A tyrosine lies on the strands of this binding site, with a leucine and charged side chains nearby and glycine-rich loops beyond. The target is a putative leucine-rich repeat domain, L domain-containing protein from Rosa chinensis, possibly just one domain of it.

Target sequence: MRFCENLETIPSSDKLTSLRSLEIRGCNKLTCLPNGLPASSQSCNLTRLKELTIGPFCEELDAFPAFQAIPQLESLKIYGWRKLKSLPEQIQHLPSLRHMKILGFHGVEAIPEWLGNLASLEDLTIQGCASLKYLPSVEAMQRLTKLKEIDIIGCPLLEERCTEESGPELHKIRHLPFIKIGDTRIEN

The starting design is a helical minibinder of 93 residues: GRISESLLGVDLDELAEIVDEAEENGESARSIMIKLSKRAVANPDAEDAEMFMSFLFELQDFLEDNRNRVSYEELEEEMERLFEKYIEIYENQ

Structure prediction before any mutation:
Amino acid sequence: MRFCENLETIPSSDKLTSLRSLEIRGCNKLTCLPNGLPASSQSCNLTRLKELTIGPFCEELDAFPAFQAIPQLESLKIYGWRKLKSLPEQIQHLPSLRHMKILGFHGVEAIPEWLGNLASLEDLTIQGCASLKYLPSVEAMQRLTKLKEIDIIGCPLLEERCTEESGPELHKIRHLPFIKIGDTRIEN
Amino acid sequence: GRISESLLGVDLDELAEIVDEAEENGESARSIMIKLSKRAVANPDAEDAEMFMSFLFELQDFLEDNRNRVSYEELEEEMERLFEKYIEIYENQ
Repeated sequence: MRFCENLETIPSSDKLTSLRSLEIRGCNKLTCLPNGLPASSQSCNLTRLKELTIGPFCEELDAFPAFQAIPQLESLKIYGWRKLKSLPEQIQHLPSLRHMKILGFHGVEAIPEWLGNLASLEDLTIQGCASLKYLPSVEAMQRLTKLKEIDIIGCPLLEERCTEESGPELHKIRHLPFIKIGDTRIEN
Repeated sequence: GRISESLLGVDLDELAEIVDEAEENGESARSIMIKLSKRAVANPDAEDAEMFMSFLFELQDFLEDNRNRVSYEELEEEMERLFEKYIEIYENQ
């Protein structure tokens, strides 16, 4: 199911409980999320949802989903909101998450340590994060025992800190099989 | 109102030039994405920066859906389509 621009609300529906894929993108008039997501006393569990794409939203939508209501989610693509200073910590509670893309979080300076709690994570893409300087600790990155690939693109401050001239962020990920940082590819 | 022709000072002519230069130099679609991403991150507070980033994210989805195996002609065609889409979205907000 896909929701795009000009949508102001997503209607509550029991048919949402059978969804495997949900995309909510470019909804600059959206003021609330479906049941089973936060900011509502009503709940509708998206227990079969495998893929979620969300954002960017208008500034009026400042609530984050209760990701614990989507326990089978395997793929998350999340676009940043201009007001956000941190990644939503609710993401850490996704037990089956295998694929994550974080895009356009302009105000985020560091990927949080709780990233290491995503035990099923297989690949991570970080794109267009203008202020991003820091990955989680090497200890947190090593807890991601299934992580095969990291792709860092359009994150100039983090890319700079991944070179020998700029600082030590590369050592946090040098153990990974496949590393893409800008135009640089490292395979182990 | 008035139809805007650019996002972050980038218009269709500049996009076509970027693809043409990449073809001449044997540059990848990833290199094009890096160049465009640098424009966006250099102007994070501009009113149209969010629309430009949304354009880039959908273009990245296109590249990934095609396993990064598109011709320069296919890339330019999809860039134009997506750019015009996000110009229109920006003008209607």

The structures are models, so every effect on binding is a prediction too.

At the start, the binder's helix 2 lies along the target's Ile153 and neighboring loops, while helix 3 crosses the target's Tyr79, Leu103, Lys77 and Lys101.

Q: Is M53H+E64K positive, negative or null for affinity?

A: Negative, the prediction says. On helix 3, the binder's Met53 rests against the target's Gly128, which histidine only grazes. Lys64 trades a salt bridge with the target's Lys101 for bridges to its Glu149 and Asp151. The new charge finds partners, so lost packing may be the cost, though either substitution could be responsible.

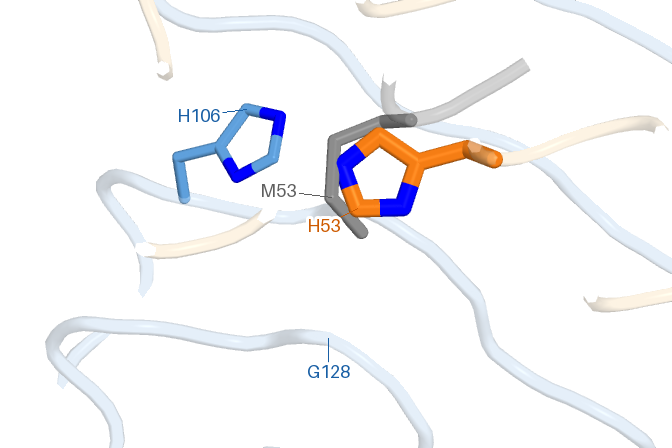
M53H near the target's His106 and Gly128, with the old side chain gray, the new one orange and target residues blue. In every panel, a dashed line is a polar contact in that particular model; only those that persist from model to model count as bonds in the text.

Q: Could you tell me whether Q60L+D61Q improves affinity?

A: No, predicted affinity drops sharply. In helix 3 of the starting design, Gln60 touches the target's Gln127 and Asp61 pairs with its Lys77. The variant cannot be placed reliably, so its contacts are unknown. Removing an acid beside the target's lysines is one plausible cause.

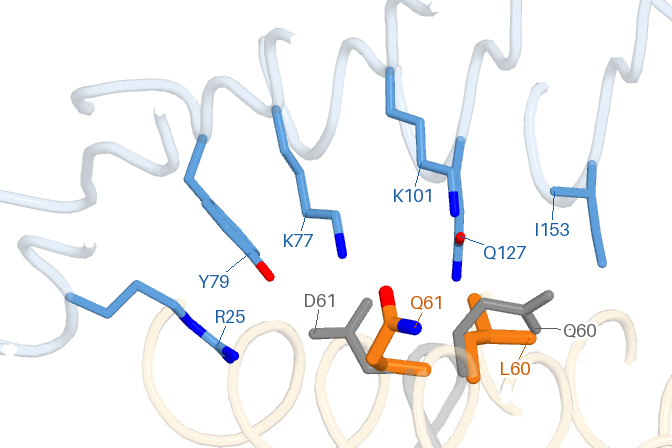
Q60L+D61Q laid onto the earlier design's pose, near the target's Lys77, Tyr79, Lys101 and Gln127.

Q: How does E64L+Q93Y change binding?

A: It erodes predicted binding. Tyr93, at the binder's tip, settles against the target's Asn28, which glutamine hardly reaches. Leu64, however, gives up the bridge to the target's Lys101 and finds no lasting partner. Both replacements of Glu64 appear in weaker variants, suggesting that its charge is useful.

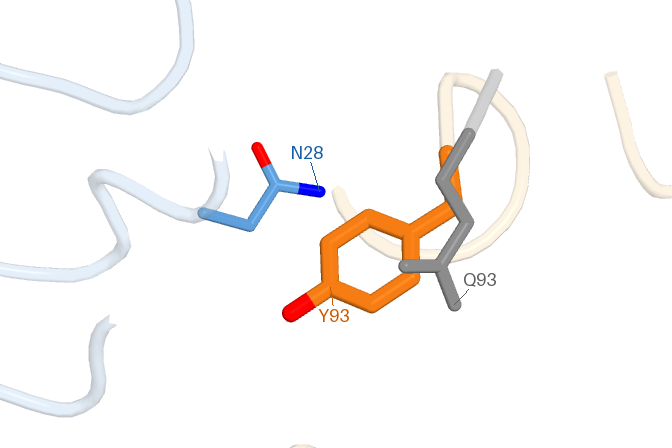
Q93Y beside the target's Asn28.

Q: How does F57I+E58D compare with the running best?

A: It probably matches it in the models, so the starting design stays. The binder's Phe57 spans the target's Tyr79, Leu103, Gly104 and Gln127, while the smaller isoleucine keeps only Tyr79 and Leu103. Next door, Asp58 bridges to the target's Arg25, which glutamate merely brushes, but also approaches its like-charged Glu23. Gains and losses may cancel.

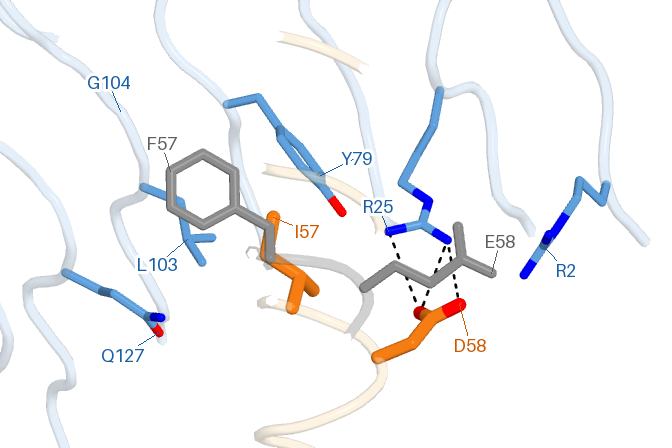
F57I+E58D with the target's Arg25, Tyr79, Leu103, Gly104 and Gln127.

Q: What happens to affinity when I34L+S37P is introduced?

A: Predicted affinity falls steeply, and no trustworthy pose emerges. In the starting design, the binder's Ile34 covers the target's Ile153, Gly182 and Asp183, and Ser37 skims its Gln127 and Gly154. Proline cannot donate a backbone hydrogen bond and may well distort helix 2.

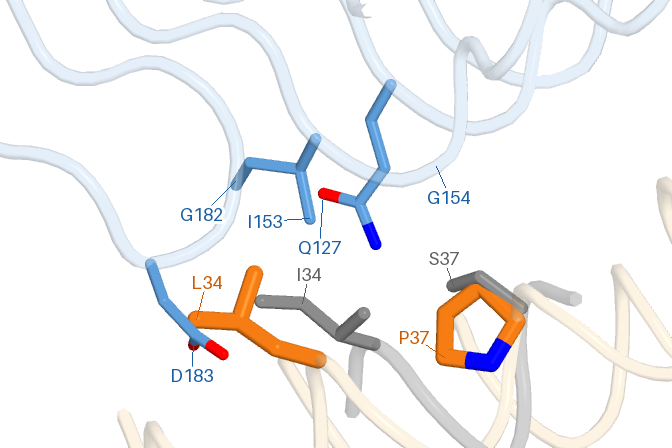
I34L+S37P near the target's Gln127, Ile153, Gly154, Gly182 and Asp183.

Q: Would you rate S37M+Q60N positive, negative or null?

A: Positive, by prediction, and this variant becomes the running best. The binder's Met37 reaches across the target's Gln127, Ile153 and Gly154, while Asn60 keeps glutamine's contact with Gln127. A long, nonpolar side chain plausibly fills space that serine leaves empty, though its contribution is not isolated.

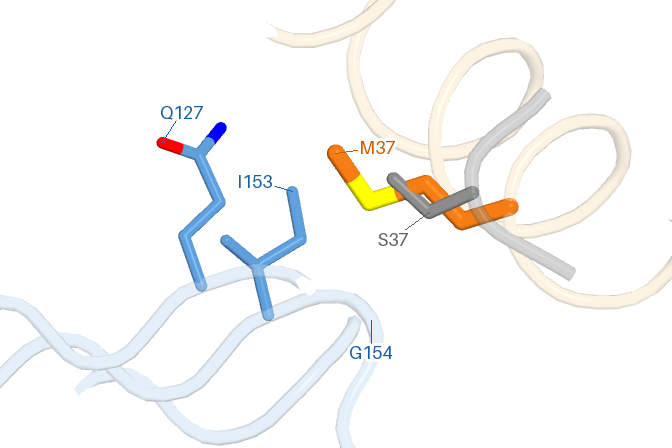
S37M with the target's Gln127, Ile153 and Gly154.

Q: Does D45G+F57I improve affinity?

A: No, modeled affinity drops. Gly45, in a binder loop, loses aspartate's faint touch on the target's Arg82, and the backbone hydrogen bond from the binder's Ala46 to that arginine goes too. Ile57 loses phenylalanine's contacts with the target's Gly104 and Gly128. Since F57I also appears in a neutral variant, a loosened loop may share the blame.

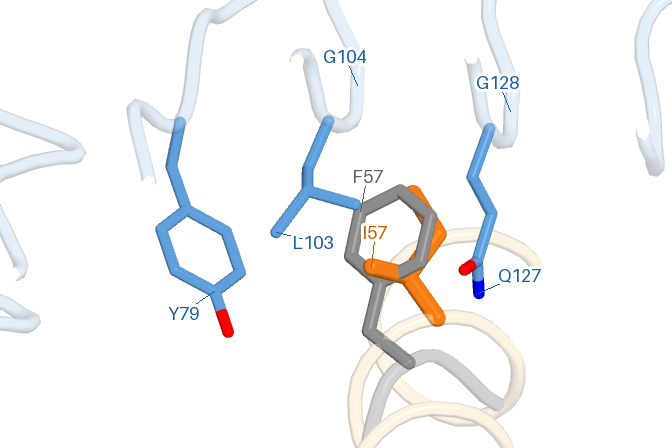
F57I among the target's Tyr79, Leu103, Gly104, Gln127 and Gly128.

Q: Briefly, what does M37E+F57Y do to binding?

A: It badly erodes computed binding. The binder's Glu37 hydrogen-bonds to the target's Gln127 but abandons Ile153. Tyr57 keeps the target's Tyr79 and Leu103 and gains Pro56, yet leaves Gly104, Gln127 and Gly128. Both substitutions add polar groups where nonpolar packing seems preferred.

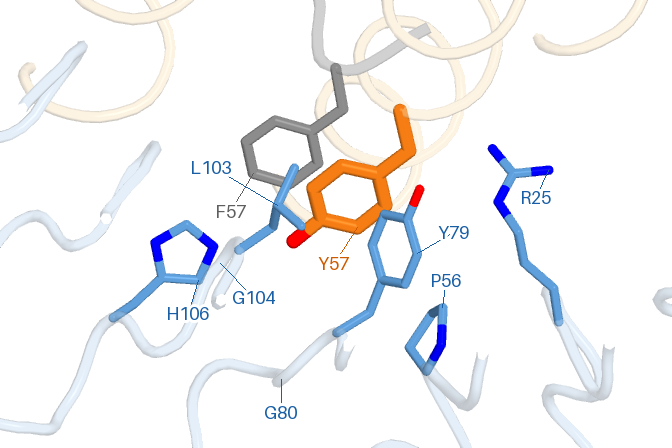
F57Y with the target's Pro56, Tyr79, Leu103 and Gly104.

Q: How does I34S+S54Y fare against the running best?

A: It is predicted to outperform it, and both substitutions carry forward. The binder's Ser54 has no stable partner, whereas Tyr54 lays its ring against the target's Pro56 and Tyr79. Ser34 retains only the target's Ile153, releasing Gly182 and Asp183. Elsewhere, the binder's Lys38 and Glu58 gain bridges to the target's Glu159 and Arg25, respectively. The added aromatic packing is an appealing, unproven explanation.

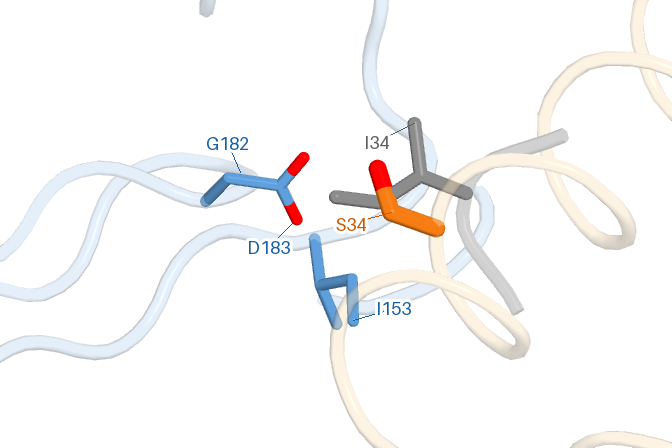
I34S beside the target's Ile153, Gly182 and Asp183.

Q: What becomes of affinity with S34F+E50T?

A: Predicted affinity holds steady, and the running best is kept. The binder's Phe34 regains the target's Gly182 and Asp183, but the bridge from Lys38 to the target's Glu159 disappears. Thr50 loses glutamate's slight contacts with the target's Trp81, Arg82 and His106. Extra bulk at binder position 34 brings no evident net benefit.

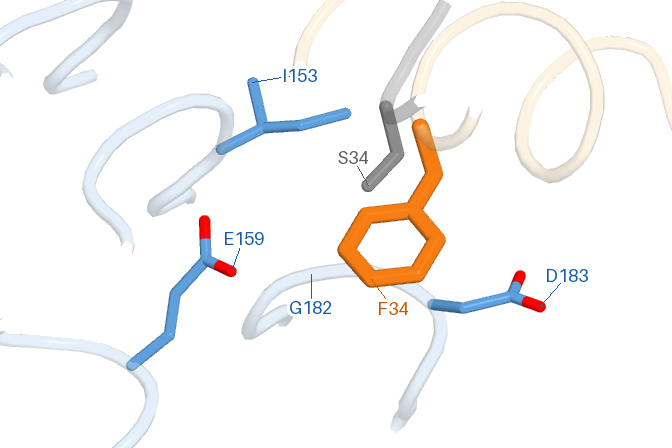
S34F near the target's Ile153, Glu159, Gly182 and Asp183.

Q: Positive, negative or null: where does M53W+Y86D fall?

A: Strongly negative, in the prediction. The binder's Trp53 keeps the target's Gly128 and adds His106, while Asp86, on helix 4, loses tyrosine's light touch on the target's Arg25. Other salt bridges form, but the binder's Lys38, Val41 and Tyr54 part from the target's Glu159, Gly128 and Tyr79, respectively. The large ring may push the helices out of place.

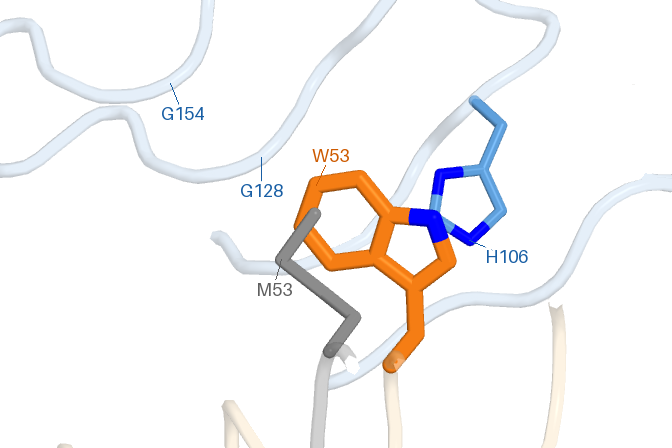
M53W with the target's His106, Gly128 and Gly154.

Q: Can you say whether K38D+M53N improves affinity?

A: No, expected affinity drops a long way. Aspartate at binder position 38 cannot replace lysine's bridge to the target's acidic Glu159. The short, polar Asn53 leaves the target's Gly128, as do the binder's Val41 and Phe57. Charge pairing and packing probably both suffer.

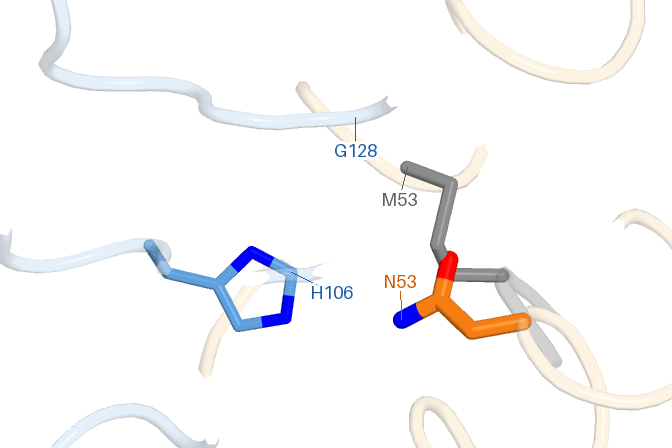
M53N near the target's His106 and Gly128.

Q: In short, how does M33H+M37I change binding?

A: It leaves predicted binding about as it is, and neither substitution is kept. On helix 2, His33 hydrogen-bonds to the target's Gln127 and leans on Ile153, which Met33 scarcely reaches. Ile37 keeps the target's Gly154 but exchanges Ile153 for Gln127 and Gly128. This patch apparently tolerates another arrangement.

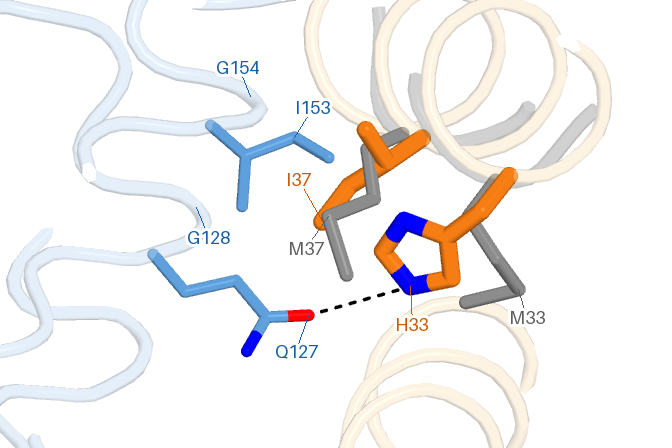
M33H+M37I with the target's Gln127, Gly128, Ile153 and Gly154.

Q: How does K38V+D61H measure up to the running best?

A: It falls far short in the models. The binder's Val38 cannot pair with the target's Glu159. His61 only brushes the target's Lys77, whereas Asp61 bridges to both Lys77 and Lys101. Every variant that replaces the binder's Lys38 or Asp61 fares much worse, suggesting that these charges matter, although neither is changed alone.

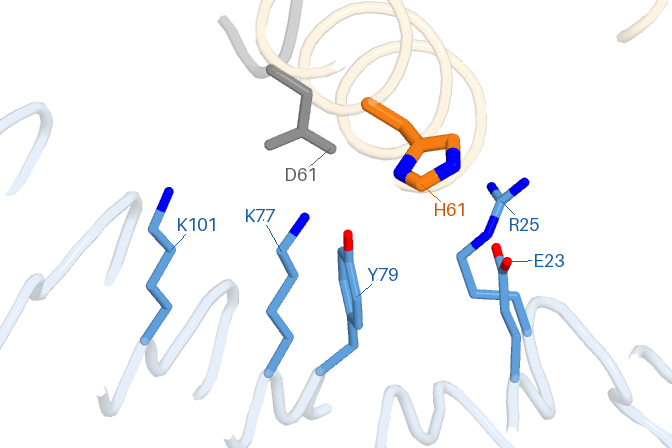
D61H near the target's Arg25, Lys77, Tyr79 and Lys101.

Q: What happens to affinity with P44L+M53L?

A: Predicted affinity rises, and the variant becomes the running best. In the binder's loop, Leu44 preserves proline's backbone hydrogen bond to the target's Arg82 and adds packing against His106. Leu53 stays on the target's Gly128, plausibly because it resembles methionine in size and nonpolar character. The binder's Glu50 also gains a bridge to the target's Arg82, and Tyr54 a hydrogen bond to the backbone of its Gly80.

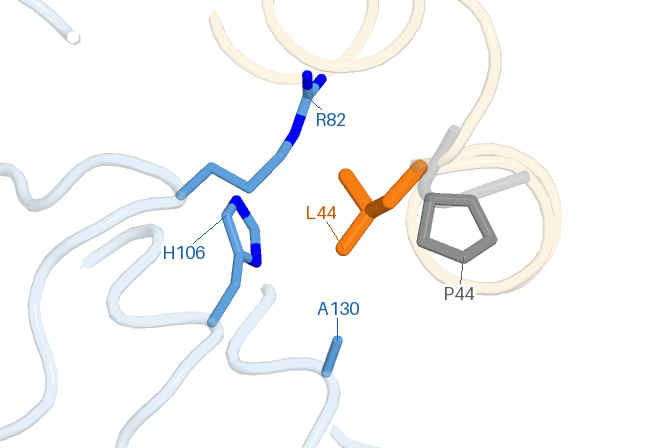
P44L beside the target's Arg82, His106 and Ala130.

This variant is the best overall, carrying I34S+S37M+P44L+M53L+S54Y+Q60N. It is predicted to bind far better than the starting design, with a confidently modeled interface.

Final sequence: GRISESLLGVDLDELAEIVDEAEENGESARSIMSKLMKRAVANLDAEDAEMFLYFLFELNDFLEDNRNRVSYEELEEEMERLFEKYIEIYENQ

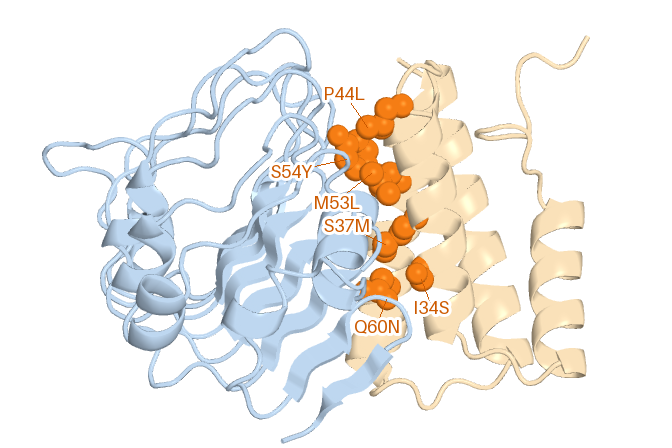
The final complex, with the target pale blue, the binder pale orange and side chains that differ from the start as orange spheres.

For this target, the predictions favor a nonpolar center on the binder: Phe57 over the target's Tyr79 and Leu103, Tyr54 against its Pro56 and Tyr79, and a medium-sized hydrophobic residue at position 53 against its Gly128. Methionine or isoleucine at binder position 37 and leucine at 44 extend that packing, while position 34 accepts small or large side chains.

Around this center they favor complementary charges: the binder's Lys38 for the target's Glu159, Asp61 and Glu64 for its lysines, and Glu50 and Glu58 for its Arg82 and Arg25, respectively. The binder's Arg30 pairs with the target's Asp151 but is never varied. With the caution that substitutions always come in pairs, the predictions argue against removing the charges at binder positions 38, 61 and 64, placing polar or oversized residues at 53, adding a hydroxyl at 57, or putting proline or an acid at 37.